The antibody Fv described here covers an acidic face of acyl carrier protein, where helical aspartates and glutamates border a small hydrophobic patch of leucine, valine and methionine, and adjoining loops expose their backbone.

Target sequence: MSDIEQRVKNVVVEQLGVDEAEVTNAASFVDDLGADSLDTVELVMALEEEFGTEIPDEEAEKITTVQLAIDYVKSHQ

Starting Fv: VH: QITLKESGPTLVKPTQTLTLTCTVSGFSLTRIRMNWIRQPPGKALEWLGVILAPEHKDYNAAFMSRLTITKDNSKNQVVLTMNNMDPVDTATYYCARANTRVGRRTFDYWGQGTLVTVSS VL: DIQMTQSPSSLSASVGDRVTITCKASQDIKNKLAWYQQKPGKAPKLLIYDASKRFTGVPDRFSGSGYGTDFTFTISSLQPEDIATYFCQQGYKSLLTFGQGTKLEIK

A model of the two together, with the target as the first chain:
């Protein structure tokens, strides 16, 4: 597991209050991890802080799974 | 030390608008969910709504048409506005913060509450 | 909407007794269940979150268990200061809902 992948998963665990075992790469924030719209906003903000990057609202709306979050961070480092 | 305190009128006439202010200290409102919850005398708690940011709010559908919650991070204040008050809205009103590290959507700190009586 | 139903609505017990309160959710909420203590005229205090985890500073005589729809809150040895109303709250879906409460009195 890459450093970015593990760091993204750590942010998801902390922000959504879920168990690490639930945070698979394919997991959907809403459908699998029970996120509501406020959770997704908080998650994006936490990712921006963790990786020192900005995620425009248009891109944030597309980040619906753990893998998509990992992909975004990798492509914007 | 984390504190939350509700302030505002304790008596409101029917049809008037209620405005309550929750003032916090000991933590930053930035990136923190703030909730309003009320308890009618002798009855169960009712969740009214939550605010994270100006564009990110959620309201109980039963109150959505007359409820507004706003947040001013620089003043450490969260404001509840509730229009067209009715005697059935008589309740103790609480602000409370939600903390994801303490379960999902669980309220770890509450204000002392303020009783609002709606009466002619 | 997820309805939370507690039983019993009230109970009376002696100091030292084991007290058990149950909470039933109208649909699966996993472990996203909290228990609160509310003394007359006071704000609720969080006791248990995620069904079984004690909040900071909560005495170990308070415990919780359950998953899915059926949850149990237990006071292992009732103390005089435990007179209060206890209620559950689901945090699984955004329309957050509370149980109607269980009023606990000491004989």

All structures and binding outcomes are computational predictions, not measurements. Numbering is sequential along each chain and follows no antibody scheme. Binder residues are marked VH or VL, and each variant is built on and compared with the parent sequence, the best design so far.

As far as predicted binding goes, VH Arg31Val is neutral. Both side chains rest against target Met45 from CDR-H1, suggesting that a short hydrocarbon can stand in for the aliphatic stem of arginine.

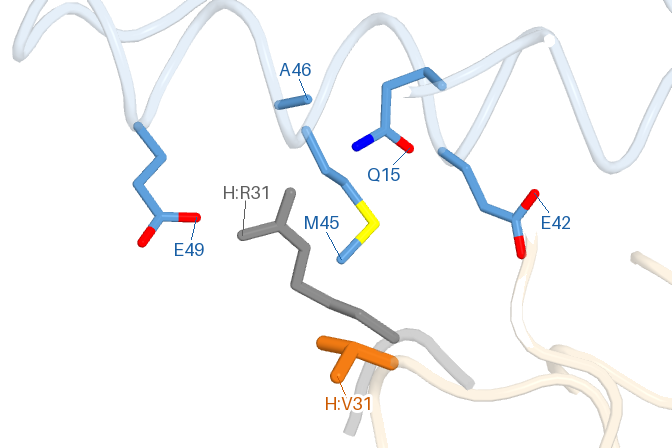
VH Arg31Val is shown near target Glu42, Met45 and Glu49, with the old side chain gray, the new one orange and target residues blue. The close-ups each come from a single predicted structure, whose polar contacts are dashed; the text counts only contacts that most of the models share.

VH Arg105Met likely makes the Fv neither tighter nor looser than the parent sequence. The CDR-H3 arginine forms salt bridges with target Asp36 and Asp39 and hydrogen-bonds to the Gly34 backbone, whereas methionine only grazes Asp36. VH Arg104 also loses its bond to the target Leu16 backbone. The contacts do not explain why these losses are tolerated.

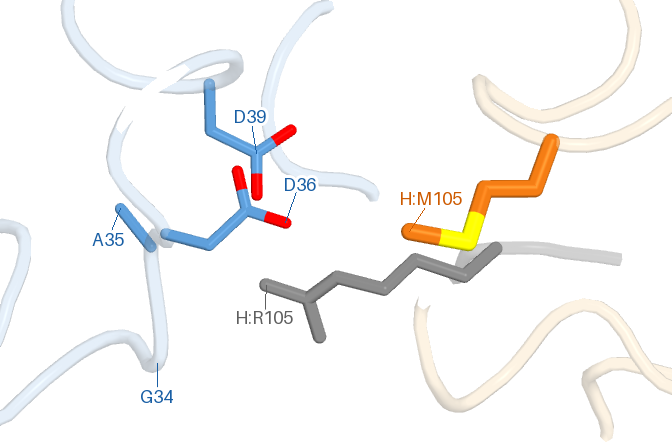
VH Arg105Met is shown with target Gly34, Asp36 and Asp39.

If we introduce VH Thr100Met, we expect steady binding. Threonine in CDR-H3 skims target Glu14 and Gln15, while the longer methionine lies against Gln15 and Glu42. Nonpolar bulk may gain little on such polar partners.

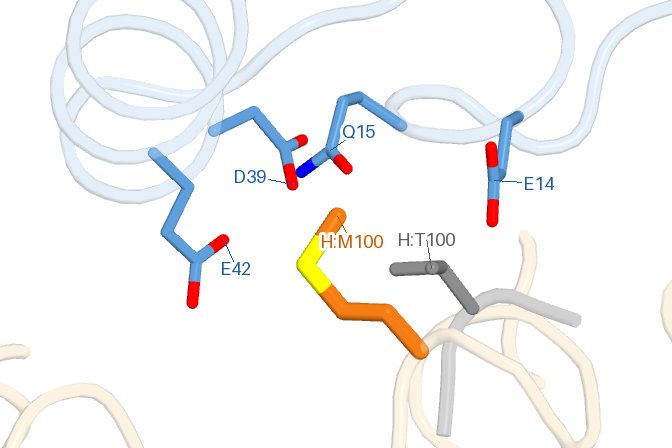
VH Thr100Met is shown with target Glu14, Gln15 and Glu42.

As a result of VH Arg31Tyr, predicted affinity holds. Tyrosine meets target Met45 as arginine and valine do, so this contact appears undemanding about shape.

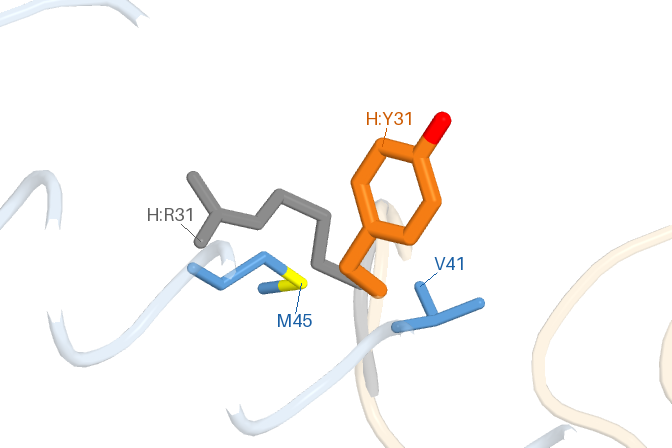
VH Arg31Tyr is shown with target Val41 and Met45, the old binder overlaid on the new pose.

For modelled binding, VH Ala53Leu is beneficial. Alanine in CDR-H2 makes no stable target contact, but leucine just reaches target Val41 and Met45, plausibly extending the cover over the hydrophobic patch. This variant becomes the parent sequence.

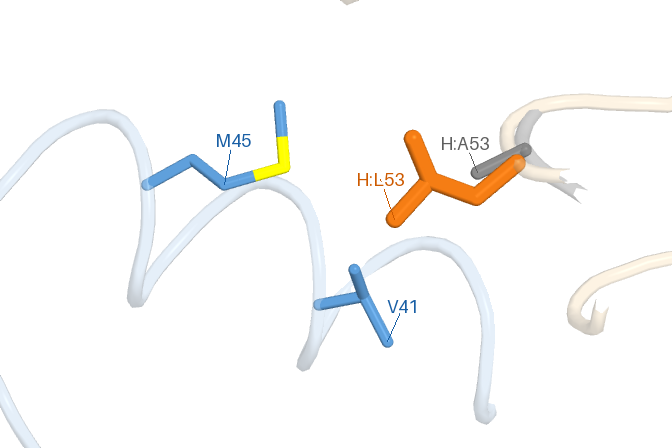
VH Ala53Leu is shown with target Val41 and Met45.

VH His56Tyr/VH Arg101Pro/VL Ser94Asp likely makes the Fv a looser binder than the parent sequence. The tyrosine keeps histidine's contact with target Val41 but not Leu38, and the proline gives up packing and a salt bridge with target Glu14. The aspartate puts negative charge beside target Asp36, which serine only brushes. VH Arg104 also trades its bonds to target Gly34 and Asp39 for contacts with Gln15 and Glu42. No single change can be blamed.

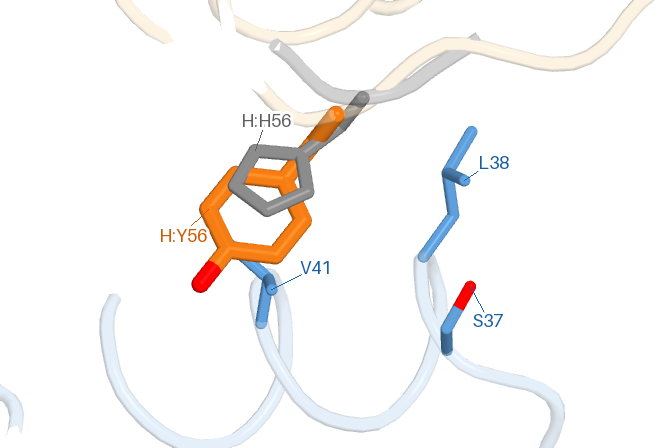
VH His56Tyr is shown with target Ser37, Leu38 and Val41.

If we introduce VH Arg31Ile/VH Arg33Phe/VH Arg101Lys, the prediction is looser binding. Phenylalanine still lies against target Leu38 and Glu42 but cannot reproduce arginine's salt bridges to Asp36, Asp39 and Glu42. Isoleucine has only a marginal contact with target Met45, and lysine pairs with target Glu49 in place of Glu14. The pose shifts, separating VH Val50 and VH Leu52 from target Leu38. Lost charge pairing at VH position 33 is a plausible cause, though it is not isolated.

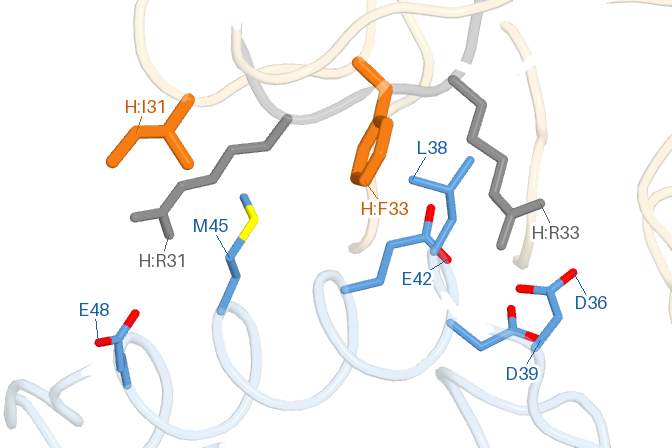
VH Arg33Phe and VH Arg31Ile are shown with target Asp36, Leu38, Asp39, Glu42 and Met45.

As a result of VH Arg33His/VH His56Met/VL Lys32Thr, predicted affinity decreases sharply. In the parent sequence, the arginine bridges target Asp36, Asp39 and Glu42, the histidine covers Leu38 and Val41, and the lysine hydrogen-bonds to the Gly17 backbone. The variant cannot be placed reliably, so its contacts are unknown. Removing two positive charges may suit this acidic surface poorly.

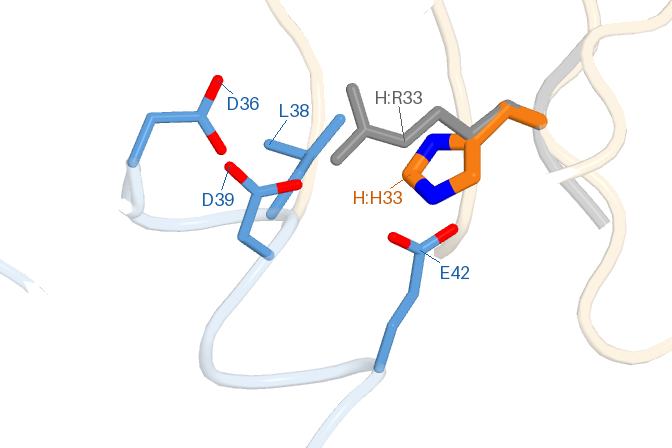
VH Arg33His is shown with target Asp36, Leu38, Asp39 and Glu42, the variant overlaid on the earlier pose.

In terms of computed binding, VH Arg104Pro is neutral. Arginine bonds to the backbone of target Leu16 and Gly34 and pairs with Asp39, while proline lightly touches Gln15, Asp39 and Glu42. Conformational restraint of CDR-H3 might offset the lost bonds. The parent sequence keeps arginine.

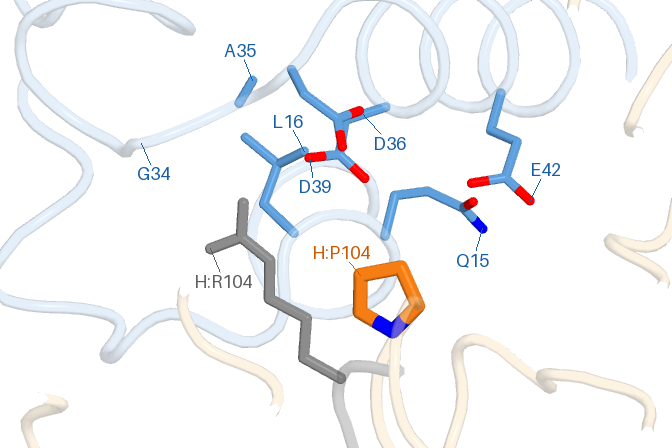
VH Arg104Pro is shown with target Gln15, Leu16, Gly34, Asp39 and Glu42.

VH Leu29Ile likely leaves binding neither tighter nor looser. Neither isomer steadily contacts the target from this CDR-H1 position. Elsewhere, VH Leu52 gains contact with target Met45, VH Glu55 approaches the like-charged target Asp57, and salt bridges from VH Arg101 to target Glu14 and VL Lys30 to target Glu22 disappear. These effects may cancel.

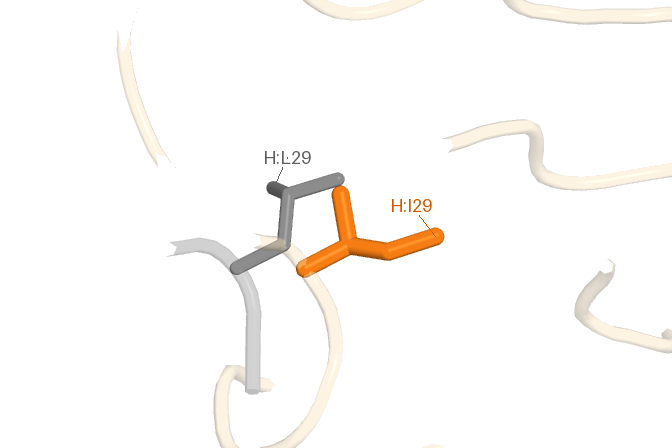
VH Leu29Ile is shown, with no target residue close enough to draw.

If we introduce VH Arg101Lys, modelled binding stays steady. Lysine remains against target Glu14 without arginine's salt bridge, suggesting that this ion pair contributes little.

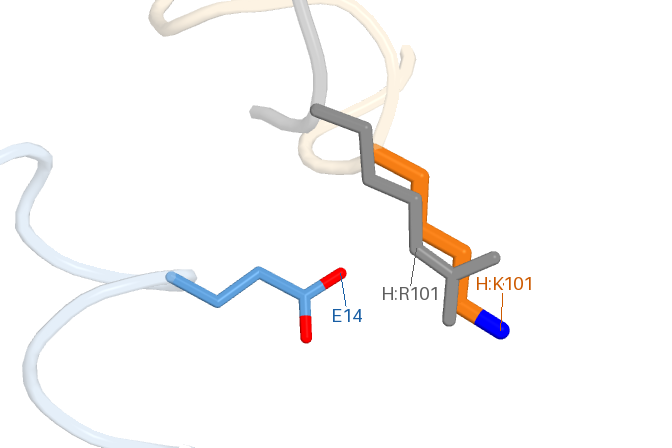
VH Arg101Lys is shown with target Glu14.

With VH Thr100Asp, computed affinity holds. Threonine's glancing contacts with target Glu14, Gln15 and Glu42 vanish, and aspartate makes no lasting ones, perhaps keeping its charge clear of the acidic surface.

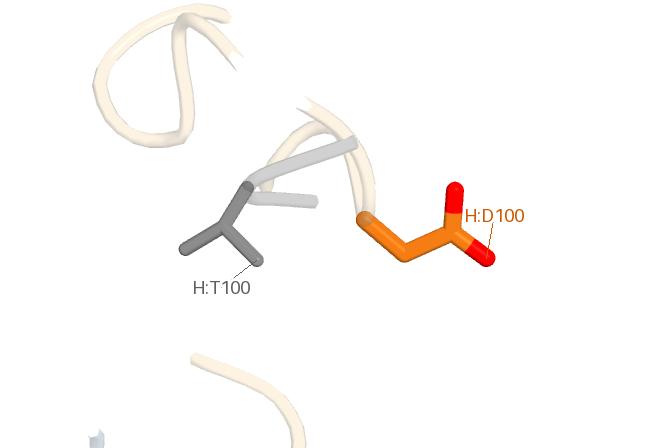
VH Thr100Asp is shown with the old binder overlaid on the new pose and no target residue close enough to draw.

As far as predicted binding goes, VH Arg104Pro/VL Gly91Ala/VL Ser94Glu is beneficial. Proline again exchanges arginine's polar bonds for light contact with target Gln15, Asp39 and Glu42. In CDR-L3, neither glycine nor alanine engages the target, and glutamate brings a like charge near target Asp36. VH Arg101 also loses its salt bridge to target Glu14. These contacts do not account for the gain. Since proline alone is neutral, one or both VL changes probably contribute, perhaps together with it. All three enter the parent sequence.

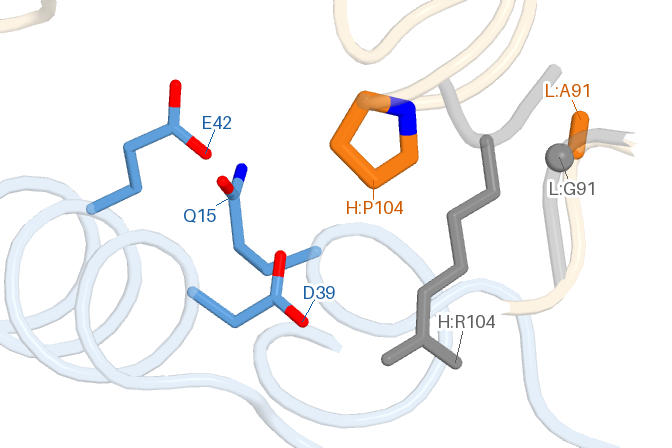
VH Arg104Pro and VL Gly91Ala are shown with target Gln15, Asp39 and Glu42, the old binder overlaid on the new pose.

VH Val50Ile likely makes the Fv a much looser binder than the parent sequence. Both CDR-H2 residues sit against target Leu38, so the contacts offer no explanation. The site may have no room for an extra methyl group.

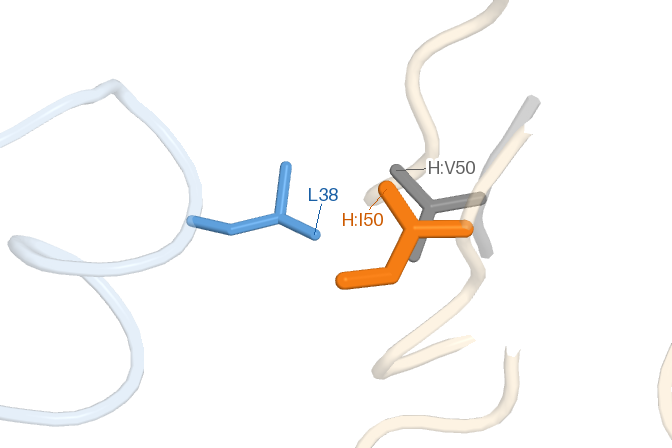
VH Val50Ile is shown with target Leu38.

If we introduce VH Leu29Ile into the current parent sequence, we expect tighter binding. Again neither residue has a stable target contact, so the effect is presumably indirect, perhaps through the seating of CDR-H1. Its earlier neutrality suggests a dependence on the changes adopted since. The isoleucine is carried forward.

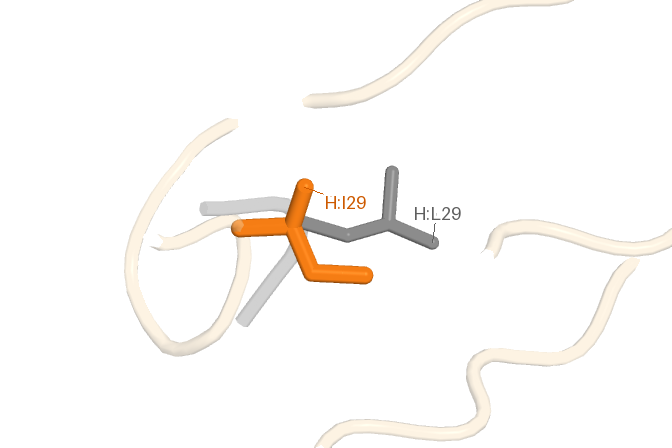
VH Leu29Ile is shown, with no target residue within drawing range.

As a result of VH Leu52Ile, predicted affinity decreases. Leucine spans target Leu38, Val41, Glu42 and Met45, whereas isoleucine keeps only Leu38 and Glu42. Branching nearer the backbone seems to leave part of the hydrophobic patch uncovered, and a new contact between VH Asp58 and target Leu38 does not appear to compensate.

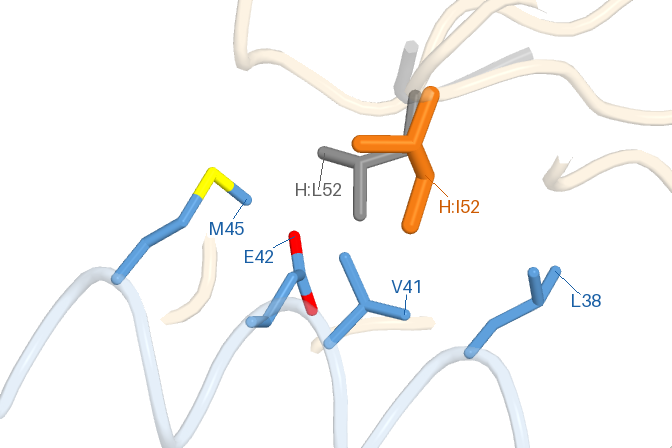
VH Leu52Ile is shown with target Leu38, Val41, Glu42 and Met45.

For modelled binding, the reversion VH Pro104Arg is strongly detrimental. In place of proline's light contacts, arginine lies against target Leu16, bonds to its backbone and pairs with Asp39, and VH Arg33 gains a salt bridge to target Asp36. However, VH Arg31 loses its bridge to target Glu48, and VL Lys32 its packing against target Gly17. Because arginine and proline are interchangeable in an earlier parent sequence, the preference probably reflects how the loop fits with the subsequent changes.

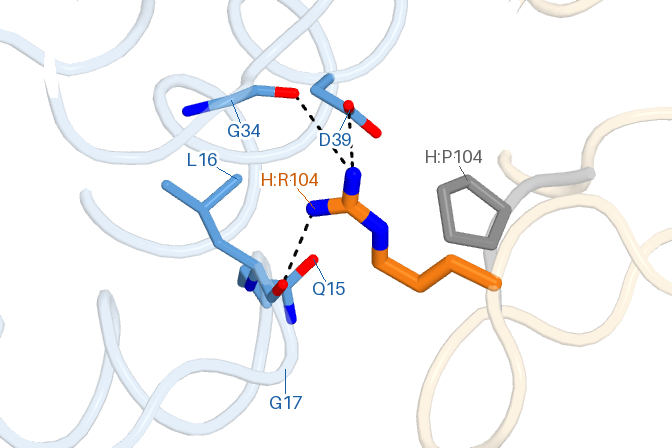
VH Pro104Arg is shown with target Leu16, Gly17 and Asp39, the old binder overlaid on the new pose.

The best design overall carries VH Leu29Ile/VH Ala53Leu/VH Arg104Pro/VL Gly91Ala/VL Ser94Glu. It is predicted to bind far better than the starting Fv, with a confidently modelled interface.

Final Fv: VH: QITLKESGPTLVKPTQTLTLTCTVSGFSITRIRMNWIRQPPGKALEWLGVILLPEHKDYNAAFMSRLTITKDNSKNQVVLTMNNMDPVDTATYYCARANTRVGPRTFDYWGQGTLVTVSS VL: DIQMTQSPSSLSASVGDRVTITCKASQDIKNKLAWYQQKPGKAPKLLIYDASKRFTGVPDRFSGSGYGTDFTFTISSLQPEDIATYFCQQAYKELLTFGQGTKLEIK

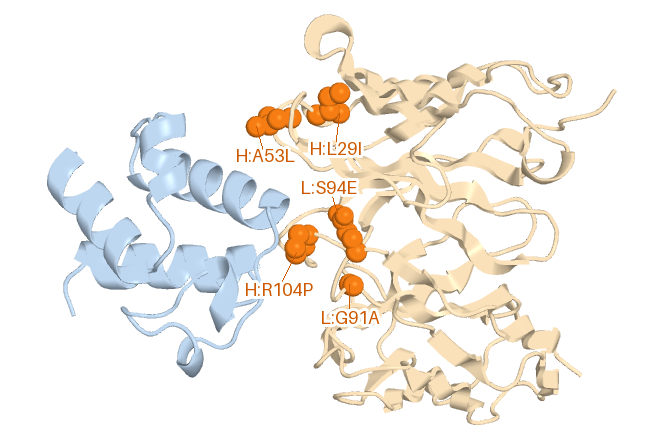
The final complex is shown with the target pale blue, the binder pale orange and side chains that differ from the start as orange spheres.

The predictions favor closely fitted aliphatic cover of target Leu38, Val41 and Met45, supplied by VH Val50, VH Leu52 and VH Leu53, with VH His56 alongside. Around it they favor positive side chains, notably VH Arg33 against target Asp39 and Glu42 and possibly VL Lys32 at target Gly17, although both are changed only in combinations. VH Arg105 pairs with target Asp36 and Asp39 yet tolerates methionine, and VH positions 31, 100 and 101 accept the single changes tried.

The predictions also favor VH Pro104 and VH Ile29 in the company of VL Ala91 and VL Glu94, despite little direct contact. They disfavor isoleucine at VH position 50 or 52, the combinations that remove VH Arg33 or VH His56, and restoring VH Arg104 in the final design, even though it offers more polar bonds than proline.